# Redesigning a nanobody against a DUF3850 protein

Our target is a DUF3850 domain-containing protein from Bacillota, possibly just one domain of it. The site spans several strands and their neighboring loops, mixing hydrophobic and acidic side chains.

Target: MKEHSLKLRQPYYADVESGKKTFEIRKADRNYEVGDVLILEEVECANDLSYRFTGRNLLRRIVYITDFMQRAGYVVLGLEPYCDDYNVGSESLTTVDEVTAYDPHVDKV

Starting nanobody: QVQLVESGGGLVQAEGSLRLSCLVSGDVKRIILLGWYRQAPGKQREFVARIISDDDTVYADSVRGRFTISKDNSKKTLYLQMGSLQPEDTAVYYCRLQNSRSYWGQGTQVTVSS

The predicted pose of the binder on its target:
Amino acid sequence: MKEHSLKLRQPYYADVESGKKTFEIRKADRNYEVGDVLILEEVECANDLSYRFTGRNLLRRIVYITDFMQRAGYVVLGLEPYCDDYNVGSESLTTVDEVTAYDPHVDKV
Amino acid sequence: QVQLVESGGGLVQAEGSLRLSCLVSGDVKRIILLGWYRQAPGKQREFVARIISDDDTVYADSVRGRFTISKDNSKKTLYLQMGSLQPEDTAVYYCRLQNSRSYWGQGTQVTVSS
Repeated sequence: MKEHSLKLRQPYYADVESGKKTFEIRKADRNYEVGDVLILEEVECANDLSYRFTGRNLLRRIVYITDFMQRAGYVVLGLEPYCDDYNVGSESLTTVDEVTAYDPHVDKV
Repeated sequence: QVQLVESGGGLVQAEGSLRLSCLVSGDVKRIILLGWYRQAPGKQREFVARIISDDDTVYADSVRGRFTISKDNSKKTLYLQMGSLQPEDTAVYYCRLQNSRSYWGQGTQVTVSS
């Protein structure tokens, strides 16, 4: 399982944070795999048009990948909230429905 | 339970150096994102630096070139080497661990005198 850091501009960051946006369309400039973690890092446009990290981040798990009808070199990544309790000790088996549950706990910086 | 404990703060002269440490303890399944934040009196908490791996670090513009973030995975410890300190670096410094949740340390005071 790999972690991928991606910049996300503030309007799109807010949409992912609220649960409205559940996907990313990205250039396949790295090996994305189902089960990998995206670290979506909020950026804002500075006065000199550079991007500045705000320090807010969202973690998402890739659960689906397709390049169907995409421009060459681009993929669609289907996302769910990252949850690190998949390996819970004494609790019984996790169903598929629990894998699709999102984590409403979102940090603010 | 997961706990983060900062140390290494103190009073230092301008142009001086300090090294902050943050020990991550407790039952942590995965350490994905570690960072430093700071809050000066009367200001909002601001981002300082974050580390994903030894080759993947990001710094706020105000500290780039003066501060170095690093970690030791075997010791579960996050570091911030602060050089060329100025009075405007005076703040409470917090470490943060982010995985499915965000965990914060209690903070350590850094005071830079002119």

Numbering runs sequentially along each chain. All structures and binding effects here come from evaluating computer-modelled interfaces, with nothing measured. Each mutant is built on and compared with the working design, our best so far.

## Gln98Tyr and Asn99Gly

This CDR3 mutant is far less likely to bind, by the model. Gln98 hydrogen-bonds to the backbone of target Asn57 and rests on Leu59; tyrosine only packs against Asn57. Glycine gives up Asn99's hydrogen bond to target Asp84, and the binder shifts, losing Ser100's packing too.

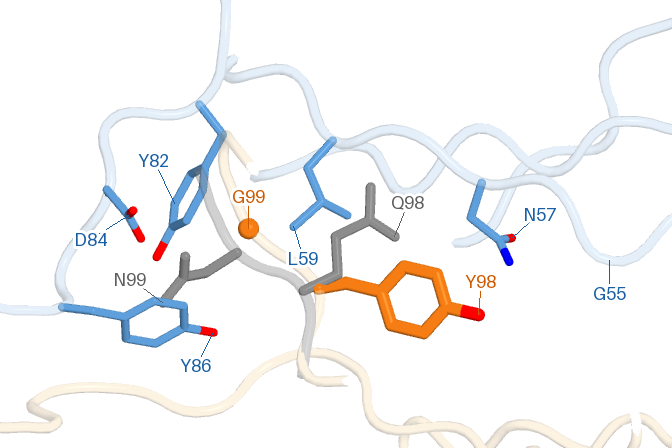
Gln98Tyr and Asn99Gly near target Asn57, Leu59 and Asp84, with old side chains gray, new ones orange and target residues blue. In every panel, a dashed line is a polar contact in that particular model; the text goes by what most predictions agree on, which may be fewer bonds.

## Arg30Leu, Leu33Phe and Ser100Asp

These substitutions give a poorer predicted binder. In CDR1, Leu30 cannot keep arginine's salt bridge to target Glu3, while Phe33 still meets target Asn57. Asp100 gains a hydrogen bond to target Asn87 but sits beside the like-charged Asp84. Either electrostatic change could be costly.

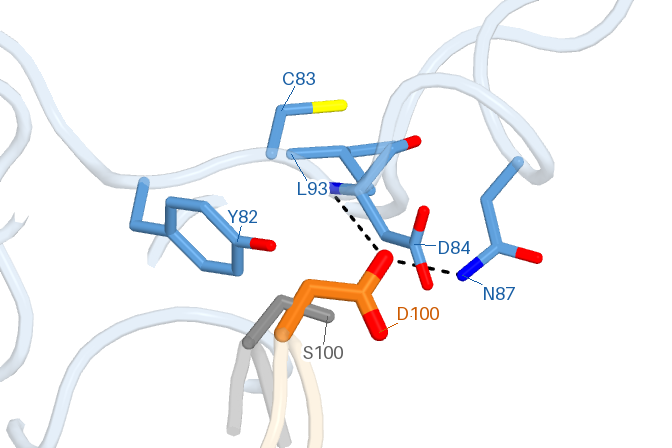
Ser100Asp beside target Tyr82, Asp84 and Asn87.

## Arg50His and Ile52His

With two histidines in CDR2, the model finds binding much less likely and cannot place the nanobody reliably. Arg50 pairs with target Glu41, and Ile52 covers target Ile39. Histidine, polar and mostly uncharged, probably suits neither job.

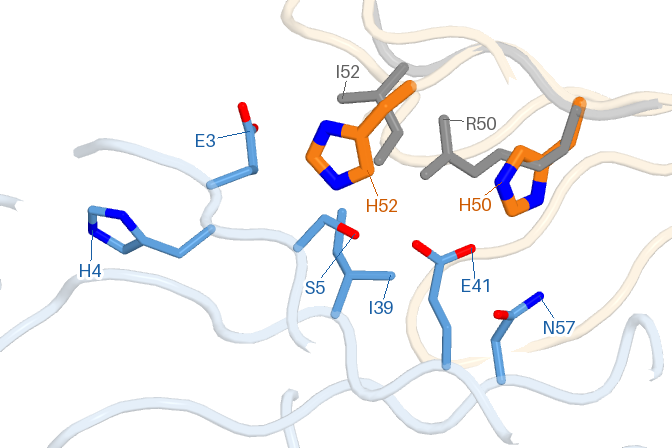
Arg50His and Ile52His with target Ile39 and Glu41.

## Lys29Ile, Arg50His and Arg96Pro

We get a far poorer predicted binder, with no dependable pose. Lys29 only grazes the target, but the arginines, in CDR2 and CDR3, form salt bridges to its Glu41 and Asp107. Both charges disappear, and proline may also distort the backbone.

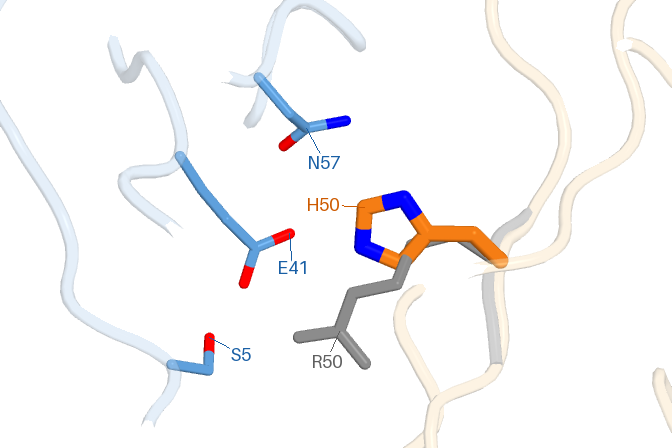
Arg50His with target Ser5, Glu41 and Asn57.

## Ile32Asp and Asn99Ser

By the model, this mutant is much less likely to bind, and its placement is uncertain. Ile32, in CDR1, nestles among target Glu3, Ile39, Leu59 and Tyr82. Aspartate would bring negative charge into that largely hydrophobic patch, a plausible culprit, although Asn99's bond to target Asp84 is also at stake.

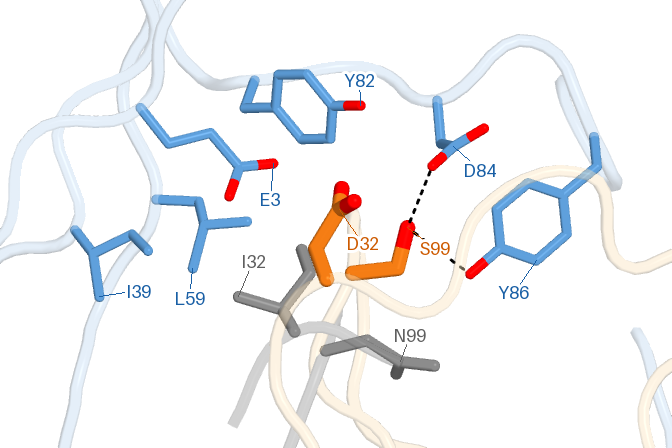
Ile32Asp and Asn99Ser with target Glu3, Ile39, Leu59, Tyr82 and Asp84.

## Ile31Phe and Asp54Ser

This pair makes a better predicted binder and becomes the working design. Neither position, in CDR1 and CDR2 respectively, holds a steady contact before or after. The pose adjusts and binder Ser53 gains a hydrogen bond to target Glu3, so the benefit may be indirect.

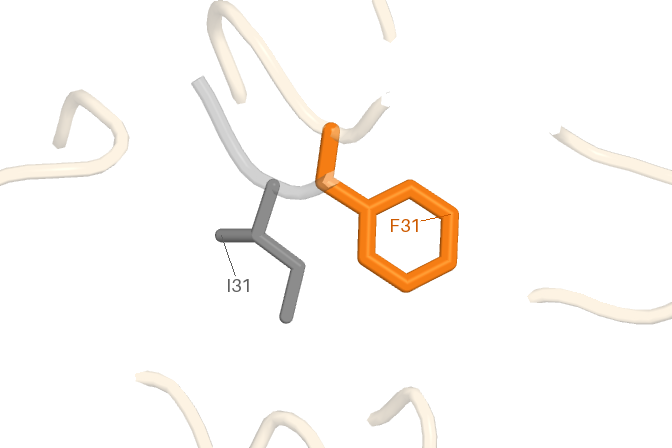
Ile31Phe, with no target residue close enough to draw.

## Arg50Asn and Arg101Leu

Here the model rates binding less likely. Asn50 still reaches target Glu41, but a neutral hydrogen bond replaces the salt bridge. Arg101, in CDR3, loses only a glancing contact, so the missing charge at binder position 50 is the likelier explanation.

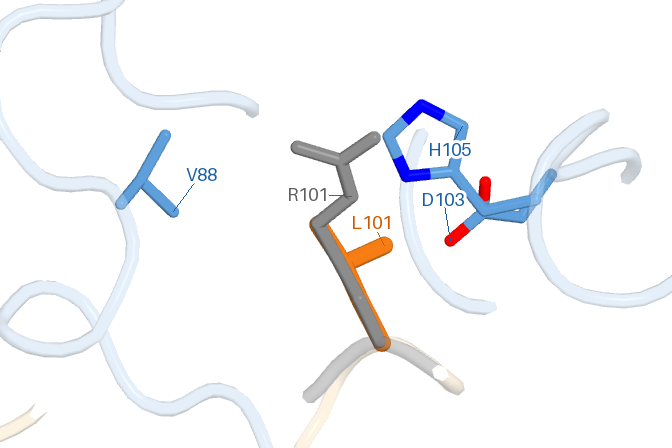
Arg101Leu with target Val88, Asp103 and His105.

## Phe31Ile and Gln98Asn

The mutant is about as good a predicted binder, and we keep the working design. The shorter Asn98 trades packing on target Leu59 for another hydrogen bond to Asn57, perhaps an even exchange. Binder position 31 still makes no steady contact.

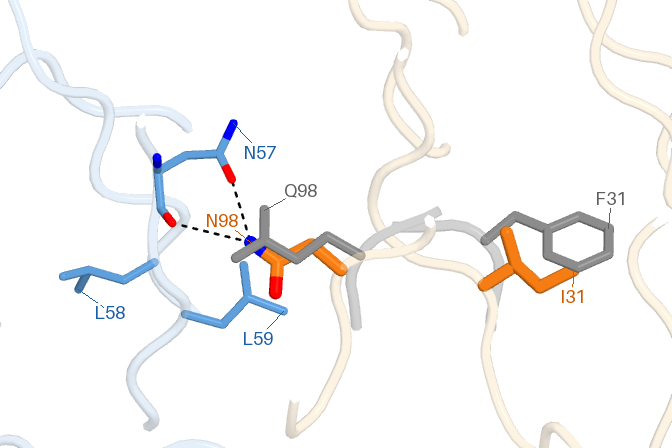
Gln98Asn and Phe31Ile with target Asn57, Leu58 and Leu59.

## Ile52Leu and Val58Ala

These CDR2 substitutions make binding more likely, by the model, and we carry both forward. Leu52 touches target Ile39 more lightly than isoleucine, Ala58 still packs on target Phe53, and binder Gln98 loses its backbone bond to target Asn57. The contacts don't explain the gain.

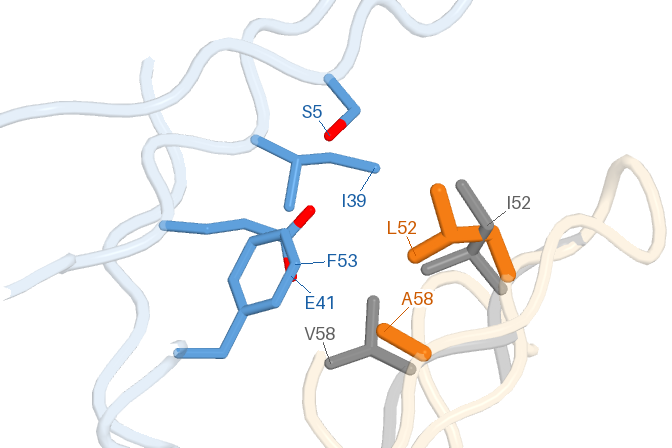
Ile52Leu and Val58Ala with target Ile39, Glu41 and Phe53.

## Ser53Asn, Asn99Gly and Ser100Ala

We find a comparable predicted binder, so nothing is adopted. Binder positions 53 and 99 lose hydrogen bonds to target Glu3 and Asp84, though Ala100 holds Asp84 through its backbone. A new salt bridge from framework Asp61 to target Arg52 may compensate.

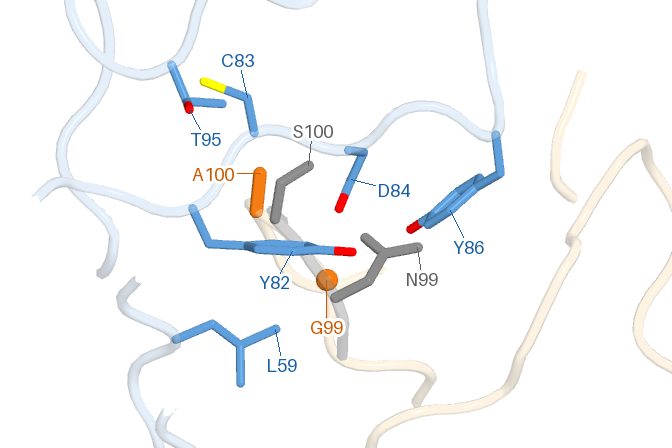
Ser100Ala and Asn99Gly with target Tyr82, Cys83 and Asp84.

## Ser53Asn and Ala58Val

Binding is about equally likely, by the model, and the working design stays. Asn53 again loses the bond to target Glu3, while valine packs on target Phe53 as alanine does. New contacts, including binder Asp61 with target Arg52, may balance the loss.

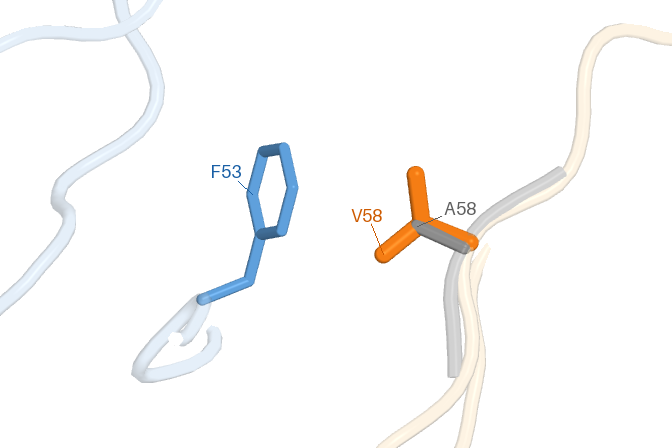
Ala58Val beside target Phe53.

## Ser53Asn, Ala58Val and Asn99Gly

This too is neither a better nor a poorer predicted binder, and we leave it aside. It differs from the previous mutant only by Gly99, which merely brushes target Asp84. Asn99's hydrogen bond there therefore looks dispensable in this setting.

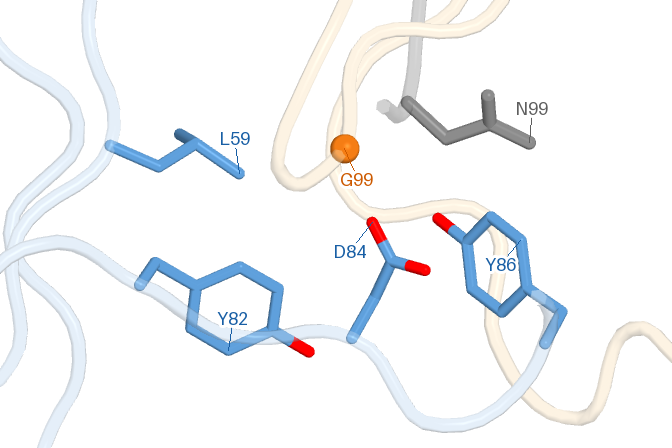
Asn99Gly with target Leu59, Tyr82, Asp84 and Tyr86.

## Arg30Ala, Ala58Leu and Ser100Arg

The result is a much poorer predicted binder. Ala30 loses arginine's packing on target Met1, while Leu58 keeps target Phe53. Ser100 fits against target Tyr82, Cys83 and Asp84; arginine loses that fit and the hydrogen bond to Asp84, perhaps because it is too long.

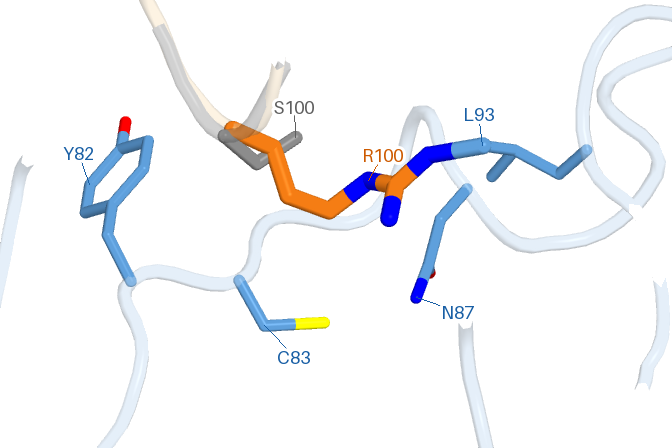
Ser100Arg with target Tyr82, Cys83 and Asn87.

## Ile32Phe, Arg50Tyr and Leu52Val

The model makes this mutant far less likely to bind and yields no trustworthy pose. Phenylalanine may overfill Ile32's place between target Ile39, Leu59 and Tyr82, and tyrosine cannot reproduce Arg50's salt bridge to target Glu41. We cannot separate these effects from shortening Leu52.

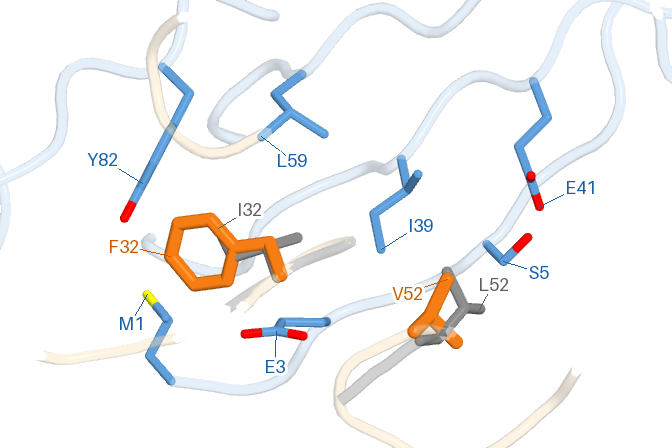
Ile32Phe and Leu52Val with target Ile39, Glu41, Leu59 and Tyr82.

## Gln98Leu, Asn99Gly and Arg101Lys

Together these yield a better predicted binder, our new working design. Where Gln98 packs only on target Leu59, leucine spans Asn57, Leu58 and Leu59. Gly99 releases target Asp84, but binder Tyr103 now hydrogen-bonds to it, and binder Arg96 bonds to target Asn57. Lys101 makes no steady contact. Broader nonpolar packing plausibly helps, though no mutant isolates it.

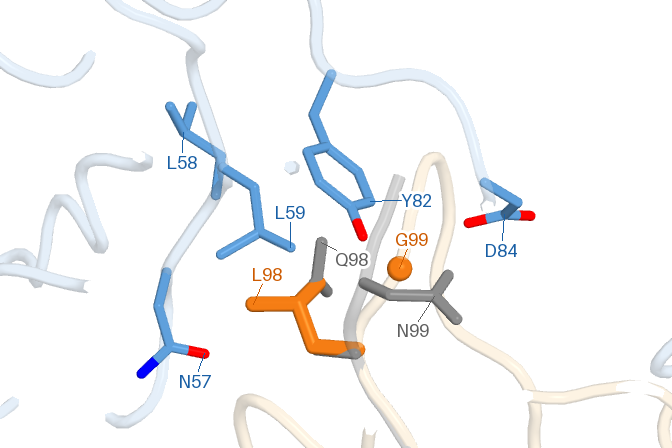
Gln98Leu and Asn99Gly with target Asn57, Leu58, Leu59 and Asp84.

## Leu98Met and Gly99Arg

By the model, this pair is less likely to bind. Arg99 gains a salt bridge to target Asp84 and a backbone bond to Asp85. However, Met98 no longer packs on target Asn57, and binder Arg96 loses its bond to that residue's backbone. The new charge pair apparently cannot make up the difference.

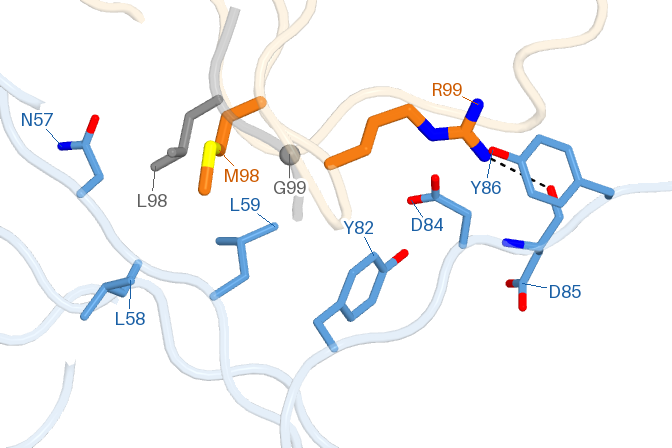
Gly99Arg and Leu98Met with target Asn57, Leu59, Asp84 and Asp85.

## Leu98Trp and Gly99Asn

This mutant is a far poorer predicted binder. Trp98 keeps leucine's contacts and adds target Ile39, but the pose shifts and binder Ile32 loses target Glu3 and Tyr82. Asn99 only skims target Asp84. As with tyrosine earlier, a large ring at binder position 98 may displace its neighbors.

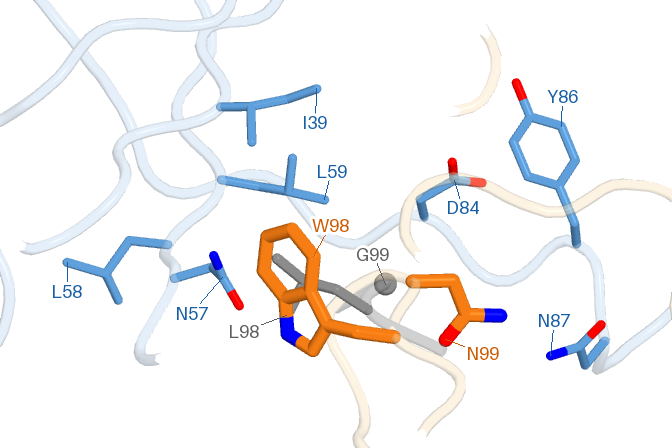
Leu98Trp and Gly99Asn with target Ile39, Asn57, Leu59 and Asp84.

## Leu33Ser and Ser102Asn

Binding becomes much less likely, by the model. Ser33 gives up leucine's packing on target Asn57, and binder Arg96 and Leu98 also lose contacts with that residue. Position 102, in CDR3, is peripheral before and after, so we suspect the smaller CDR1 side chain.

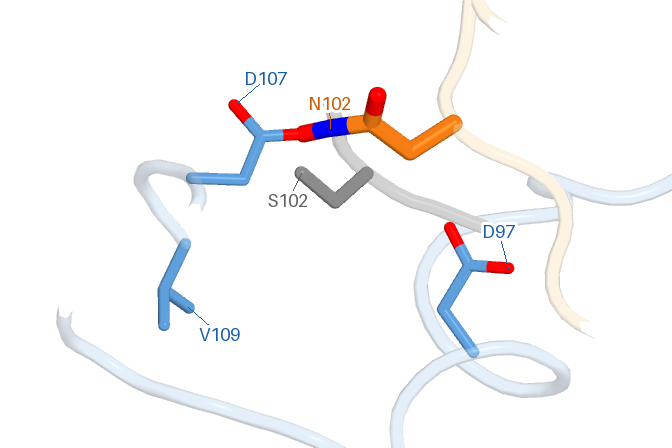
Ser102Asn with target Asp97, Asp107 and Val109.

## Leu33Ile, Leu52Asn and Leu98Ile

Replacing these leucines gives a much poorer predicted binder. Ile33 moves from target Asn57 to Glu41, polar Asn52 leaves target Ile39, and Ile98 loses its packing along target Asn57 to Leu59. Isoleucine branches closer to the backbone than leucine, so shape may matter alongside hydrophobicity.

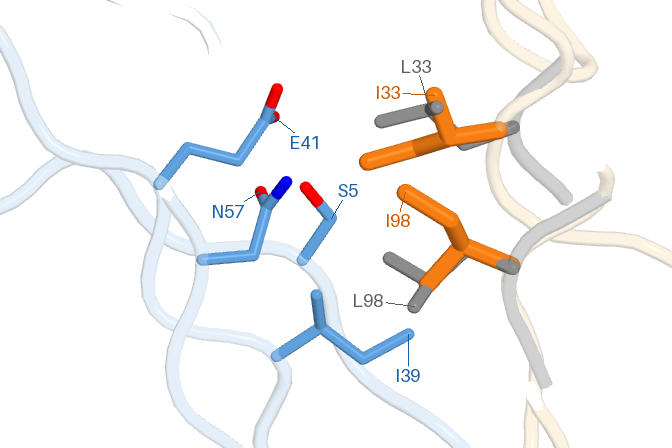
Leu98Ile and Leu33Ile with target Ile39, Glu41 and Asn57.

## What this target wants

The best design overall carries Ile31Phe, Ile52Leu, Asp54Ser, Val58Ala, Gln98Leu, Asn99Gly and Arg101Lys. It is a far better predicted binder than the start, with a confidently modelled interface.

Final nanobody: QVQLVESGGGLVQAEGSLRLSCLVSGDVKRFILLGWYRQAPGKQREFVARILSSDDTAYADSVRGRFTISKDNSKKTLYLQMGSLQPEDTAVYYCRLLGSKSYWGQGTQVTVSS

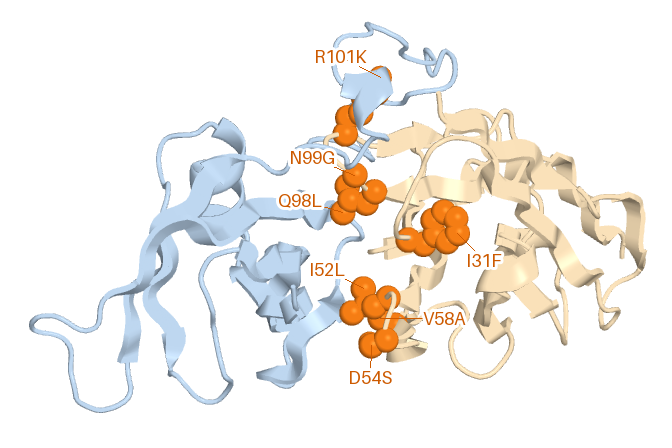
The final complex, with the target pale blue, the binder pale orange and substituted side chains as orange spheres.

Because the substitutions come in groups, our lessons are inferences. The predictions favor a medium-sized aliphatic center: binder Ile32 against target Ile39, Leu59 and Tyr82, Leu33 against Asn57, Leu52 against Ile39, and Leu98 along Asn57 to Leu59. Framework Tyr37 and Phe47 rest on target Gly55.

Around that center, they favor arginines at binder positions 30 and 50, paired with target Glu3 and Glu41, and Arg96 hydrogen-bonded to target Asn57. Small residues suit binder positions 99 and 100, with Ser100 and Tyr103 holding target Asp84, while position 58 accepts alanine or valine against target Phe53.

They disfavor removing those arginines, putting large rings at binder position 32 or 98, making position 32, 33 or 52 polar, and placing a charged side chain at position 100.